Nanobody variants against a CarD-like protein from Coriobacteriia

The target is a CarD-like/TRCF RNAP-interacting domain-containing protein from Coriobacteriia, or possibly one domain of it.

Target sequence: MYEVGQYIVHPGQGVCKVEEIVSDPVQVYMLMPVGGRHPMRISFPVASEGRLRPVLSRSEARQLIGEYDEMALEDFSCNSSALEEEHYKNEMRRGTCRDSVRIAKTFRKRIDDVRACNKKPPVVYERILKQARERSLAELAVALDVTPDDVSVMFRREMGEAEEN

Starting nanobody, numbered sequentially along the chain: QVQLQESGGGLVQPGSSLRLSCAASGFFFDLGPMAWVRQAPGKGPEWVSSIQSFSGKKWYATSVKGRFSISRDNPSKTLYLQMNSLRPEDSAVYYCARQTTGVESVEAQYRGQGTQVTVSS

Modelled complex:
């Protein structure tokens, strides 16, 4: 059972803070999503807490950032943009922070490739990238006790080119 | 208040080894890259080696590759440089640095006061 003040990941809302646990008549968590301009508290049954997961540990977050450069891209594609978007949205909902980071890496590459051909990237690519990036940076920021912008800087600093010893 | 304190320098003969240490405080040591930069009298600063925080990847200037080994211990907030087979041209003040961007950069967010290494010839 999660505690008041703990951060957890909700499948649809991403990182939330447990603000309150109330019983009337069933026991629920009162969750506040992290980020957003006008976040609203949501109730989530304690009986369904198996659908929640804890935020990454500091060491897990560090490991994920360190493995980013070598992370394989997702190669799923489909003729229907709607089916493709639904695939990646479901992966983010059911998956881990690593899955969201991989999706963000994948769609950054796809967008860059389209732009390299002097074409406008599909709006759906920008939307998937934005959601995956927001979801992953928010969780990593909580795990490391920093801001999402600080996490972005960490990823950029880790992308080096010099030869390893 | 941010502090980087280098130690372990000294006067040695060619072919000797030295181990430099850098104790860090006042910033999140484990959340960014660290480097060693050296400066000989009358010369500009020269990047020596970098180590990334998360991947642990290590980078070396061509002039020191194979002879120097960088390492870090995040729990103790300490950066190290093992220097083997020292040459007179390695003589310099060695600075511990928190890098801002890039791998082979002498630019630093924070830099210590340095430790003198002199290899007599």

The structures, gains, losses and neutral effects described here are all computational estimates, not measurements.

Round 1. Carrying K57->W in CDR2, the binder forms a predicted interaction with the target that is weaker than that of the starting design. The replacement trades a flexible, positive side chain for a bulky aromatic one. Neither version can be placed reliably on the target, so contacts cannot explain the loss.

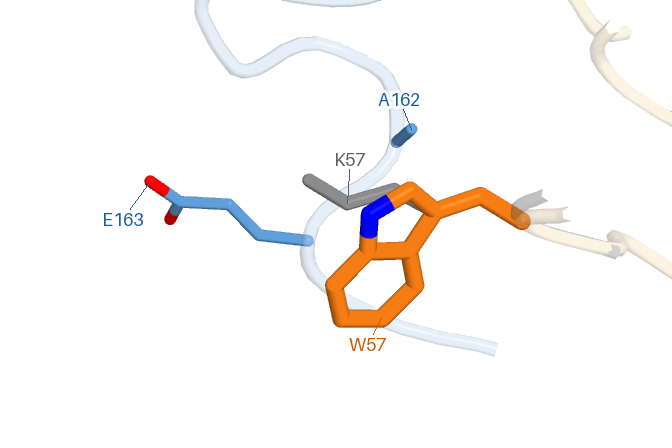
K57->W near target A162 and E163, with the old binder laid onto the new pose, the old side chain gray, the new one orange and target residues blue. The close-ups each come from a single predicted structure, whose polar contacts are dashed; the discussion ignores those that don't recur across predictions.

Round 2. As for S55->Y in CDR2, the binder ends up with worse predicted binding. A small hydroxyl side chain gives way to a large ring, but the binding geometry is uncertain before and after, leaving the cause open. The starting design remains the current lead.

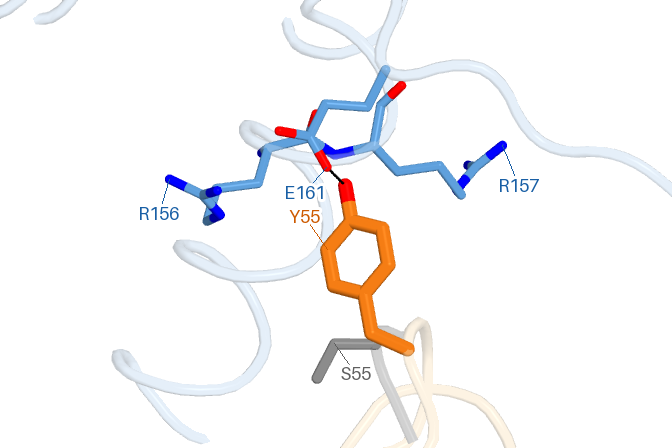
S55->Y near target R156, R157 and E161, with the old binder laid onto the new pose.

Round 3. One would expect the T101->G variant, altered in CDR3, to bind the target far more tightly than the current lead. The binder now takes up a defined position, in which G101 only grazes target A162. Since glycine contributes so little contact, the gain may come from removing an obstructing side chain or letting the loop bend more freely. G101 is carried forward.

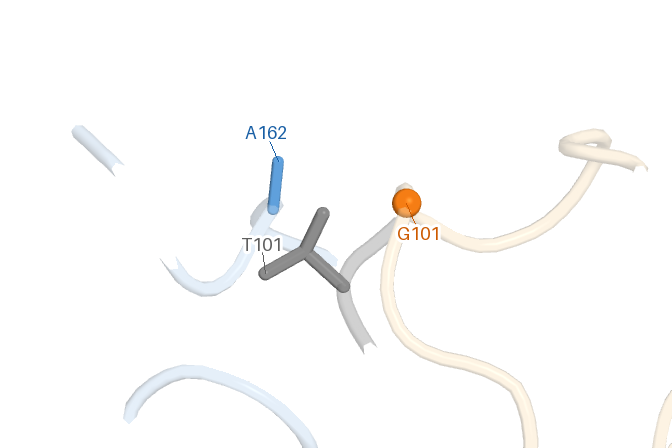
T101->G beside target A162.

Round 4. Carrying Q52->L in CDR2, the binder forms a stronger modelled interaction than the current lead does. Q52 lies against target E158 and hydrogen-bonds to the backbone of target R157, whereas L52 keeps only the E158 contact. Leucine may cover the hydrocarbon part of that glutamate well enough to outweigh the lost bond. L52 is retained.

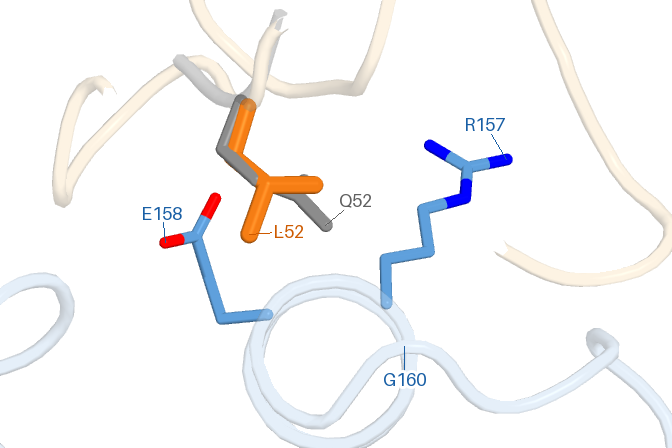
Q52->L with target R157, E158 and G160.

Round 5. As for S53->D in CDR2, the binder is predicted to end up binding far worse. The S53 backbone hydrogen-bonds to target R62 and E158, while D53 hardly reaches either. Repulsion between aspartate and E158 plausibly disturbs this arrangement. New contacts from binder D30 to target R62 and from binder L31 to target R58 do not compensate, and S53 stays.

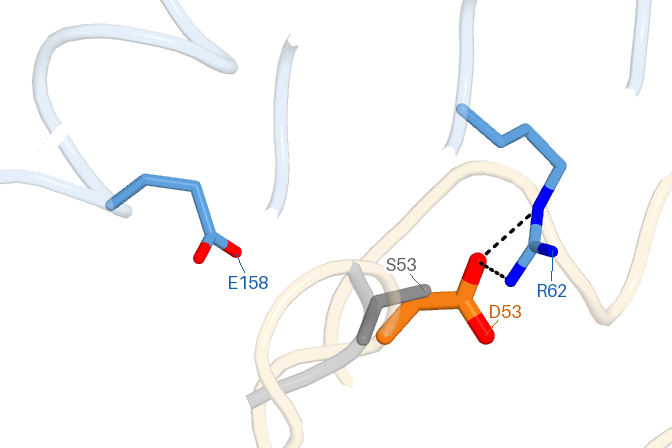
S53->D with target R62 and E158.

Round 6. One would expect the variant combining F54->M in CDR2 and G101->R in CDR3 to bind far more weakly than the current lead. F54 nestles among target R62, I65, M154 and E158, and G101 just brushes target A162. With both replaced, the binder has no reliable placement. Loss of the ring, new bulk at position 101 or both could be responsible, and neither replacement is kept.

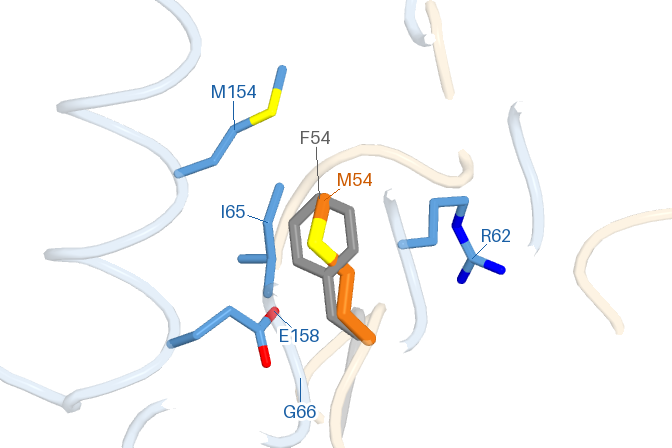
F54->M with target R62, I65, G66, M154 and E158.

Round 7. Carrying L31->Y in CDR1, the binder forms a far weaker computed interaction than the current lead does. L31 makes a hydrophobic contact with target M154, whereas the tyrosine variant cannot be positioned with confidence. The longer, rigid side chain and its polar tip probably fit this spot poorly, and the current lead stands.

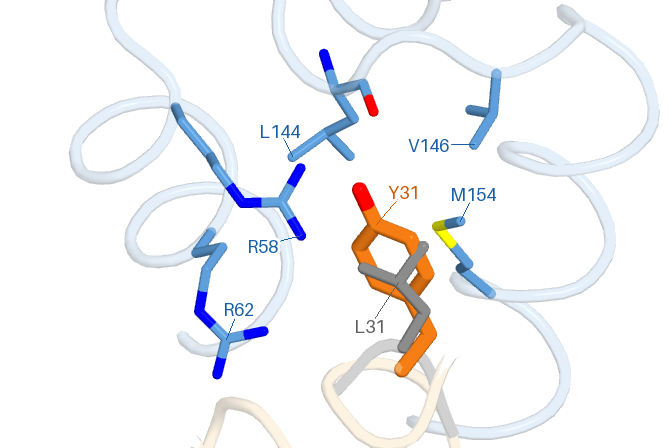
L31->Y laid onto the earlier design's pose, with target R58, R62, L144, V146 and M154.

Round 8. As for S53->A in CDR2, the binder ends up with better predicted binding. A53 preserves the backbone hydrogen bonds to target R62 and E158, and the backbone of binder L31 gains one to target R157. The serine hydroxyl thus seems dispensable. Together with the aspartate result, this suggests that a small, uncharged side chain best lets the backbone approach the target. A53 is carried forward.

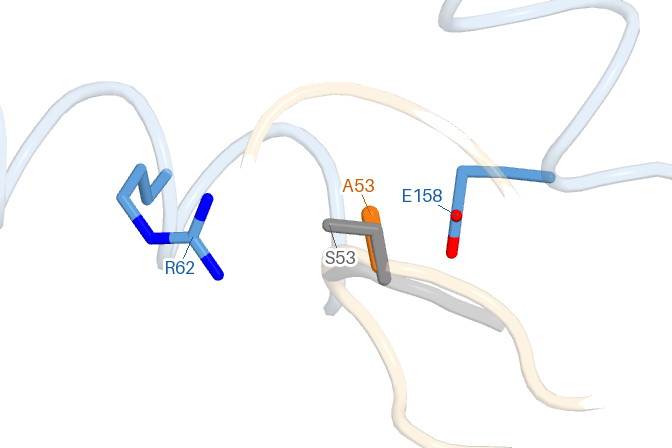
S53->A with target R62 and E158.

Round 9. One would expect the L52->N variant, altered in CDR2, to bind about as tightly as the current lead. N52 still rests against target E158 and adds hydrogen bonds to its side chain and backbone. However, binder L31 loses its bond to target R157, and binder K57 loses its salt bridge with target D69. These gains and losses may cancel, and L52 stays.

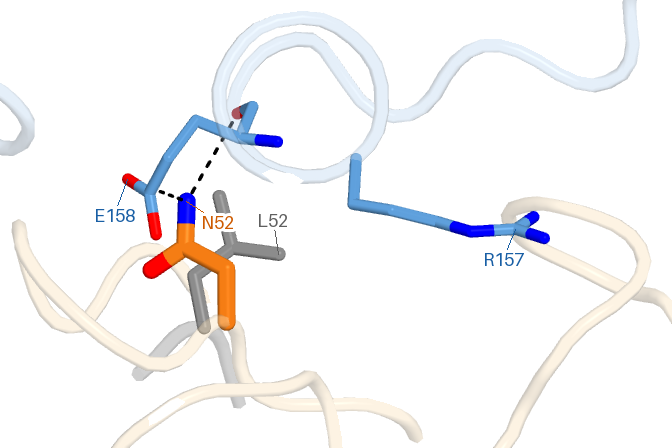
L52->N with target R157 and E158.

Round 10. Carrying V103->T in CDR3, the binder forms a predicted interaction that roughly matches that of the current lead. V103 sits against G160 in a target loop, while the similarly shaped but more polar threonine only skims it. This contact appears to contribute little, and the replacement is not adopted.

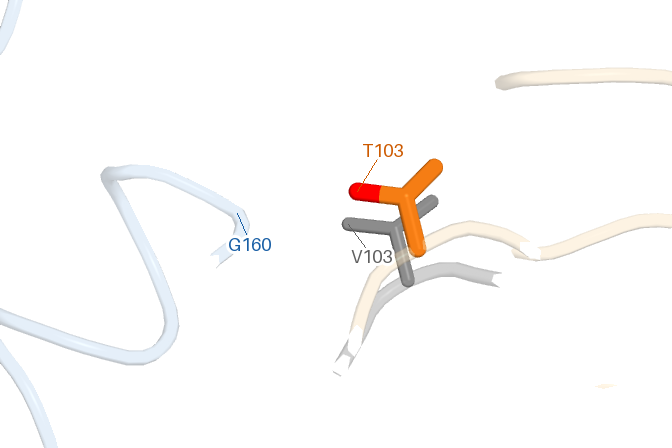
V103->T beside target G160.

Round 11. As for F54->R in CDR2, computed binding ends up far worse. F54 contacts target R62, I65, M154 and E158 and hydrogen-bonds to E158 through its backbone, but the variant has no dependable binding geometry. Arginine would bring a charge against hydrophobic I65 and M154 and close to positive R62, which likely explains the loss. F54 is retained.

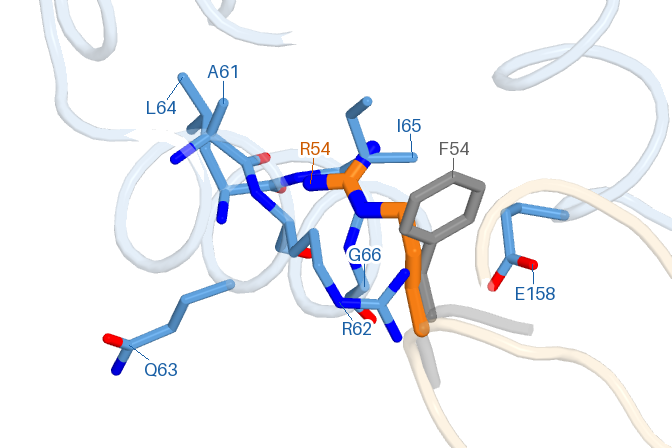
F54->R laid onto the earlier design's pose, with target residues including R62, I65, G66 and E158.

Round 12. One would expect the S55->P variant, altered in CDR2, to bind far more weakly than the current lead. S55 lies against target G66 and hydrogen-bonds to target E158 through both its backbone and its side chain. Proline has neither a backbone NH nor a hydroxyl, and it also constrains the loop, which may be why the variant lacks a well-defined position. S55 stays.

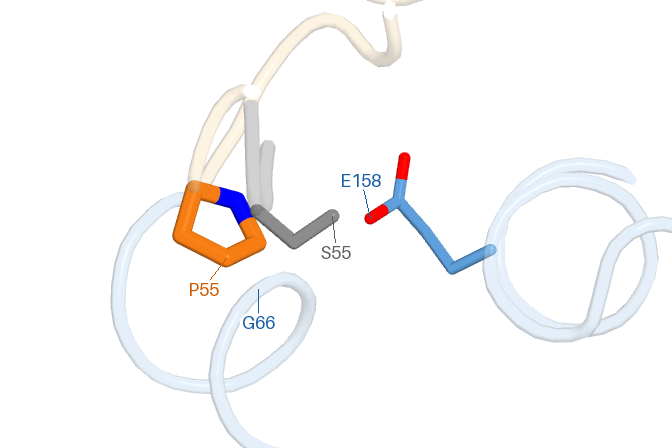
S55->P laid onto the earlier design's pose, with target G66 and E158.

Round 13. Carrying L31->I in CDR1, the binder forms a weaker modelled interaction than the current lead does. I31 still meets target M154 but lacks the backbone hydrogen bond to target R157. In CDR3, binder T100 also loses its packing and backbone-to-backbone hydrogen bond with target E163. Branching closer to the backbone may shift how the binder sits, so hydrophobicity alone seems insufficient here. L31 is kept.

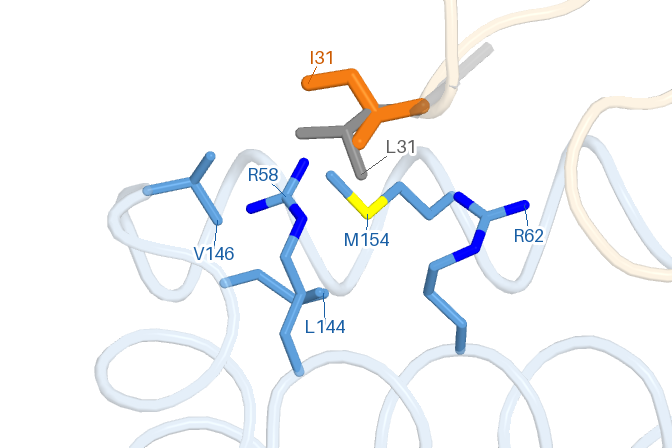
L31->I with target R58, R62, L144, V146 and M154.

Round 14. As for F54->Y in CDR2, the binder is predicted to end up binding far worse. Y54 contacts the same target residues as F54, namely R62, I65, M154 and E158, and keeps the backbone hydrogen bond to E158. The contacts therefore do not explain the drop, although burying a hydroxyl in a partly hydrophobic site could be costly. The current lead is unchanged.

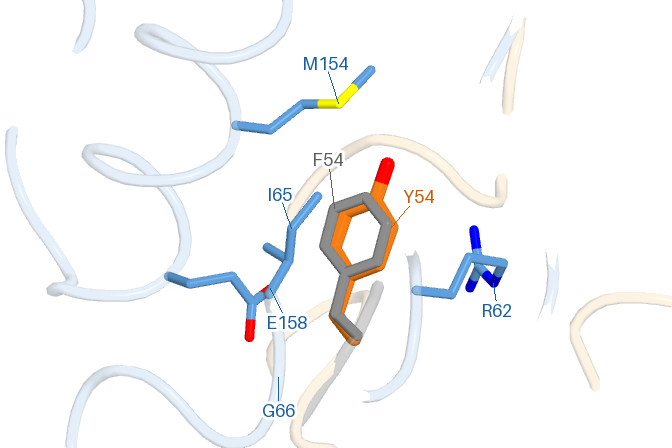
F54->Y with target R62, I65, G66, M154 and E158.

Round 15. One would expect the G32->R variant, altered in CDR1, to bind about as tightly as the current lead. G32 scarcely meets target R157, whereas R32 presses against it, bringing like charges together. Elsewhere, binder F28 gains contact with target V146, binder L31 loses its hydrogen bond to R157, and the positive charge of binder R98 is no longer near R157. Favorable and unfavorable changes appear to balance, and the replacement is not kept.

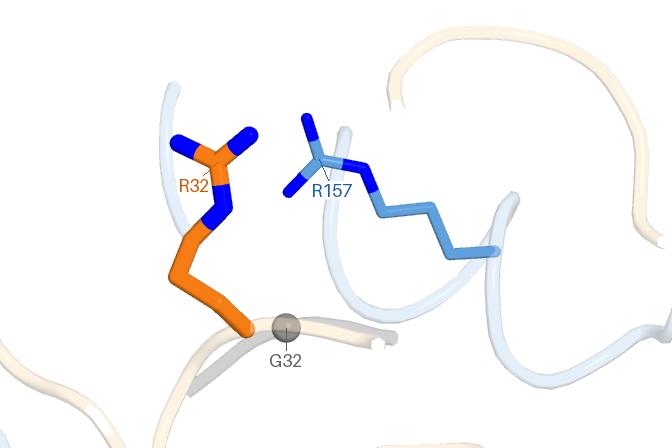
G32->R beside target R157.

Round 16. Carrying G32->Y in CDR1 and Q109->D in CDR3, the binder forms a stronger predicted interaction than the current lead does. Y32 rests against target R157, adding contact that glycine lacks without adding positive charge. As in round 15, binder L31 loses its bond to R157, and binder R98 no longer lies near that residue. Position 109 makes no consistent target contact before or after, but it could act indirectly, so neither replacement can be credited alone. Both are retained.

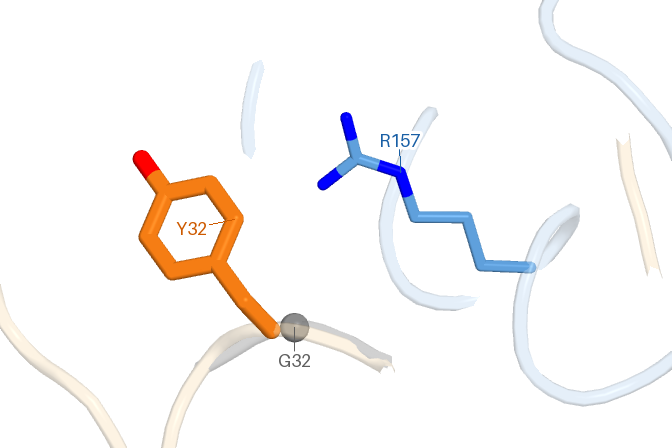
G32->Y beside target R157.

The best design overall combines G32->Y, Q52->L, S53->A, T101->G and Q109->D. It is predicted to bind far better than the starting design, and its interface is modelled with confidence.

Final sequence: QVQLQESGGGLVQPGSSLRLSCAASGFFFDLYPMAWVRQAPGKGPEWVSSILAFSGKKWYATSVKGRFSISRDNPSKTLYLQMNSLRPEDSAVYYCARQTGGVESVEADYRGQGTQVTVSS

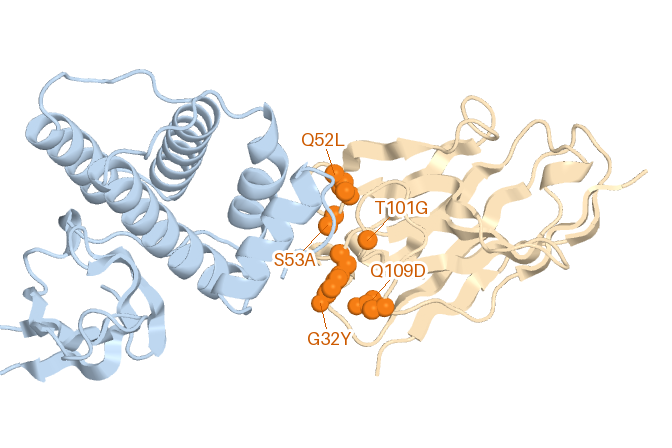
The whole final complex, with the target pale blue, the binder pale orange and the side chains that differ from the start as orange spheres.

The predictions favor a binder whose CDR2 fits closely against the target's helices around R62 and E158. Binder position 54 does best with phenylalanine, which reaches target I65 and M154. Position 53 favors small, neutral alanine, and position 55 favors serine, with all three backbones hydrogen-bonding to target E158. Leucine and asparagine serve about equally at position 52, and binder K57 supplies a positive partner for target D69.

In CDR1, the favored design pairs acidic D30 with target R58 and R62, sets L31 against target M154, and places Y32 and P33 against target R157, although Y32 is assessed only together with D109. In CDR3, glycine is strongly favored over threonine at position 101, T100 pairs its backbone with that of target E163, and position 103 accepts valine or threonine.

The predictions argue against aspartate at binder position 53, arginine or even tyrosine at 54, proline at 55, and tyrosine or isoleucine at 31. They also disfavor M54 combined with R101 and, in the starting design, large aromatic side chains at positions 55 and 57.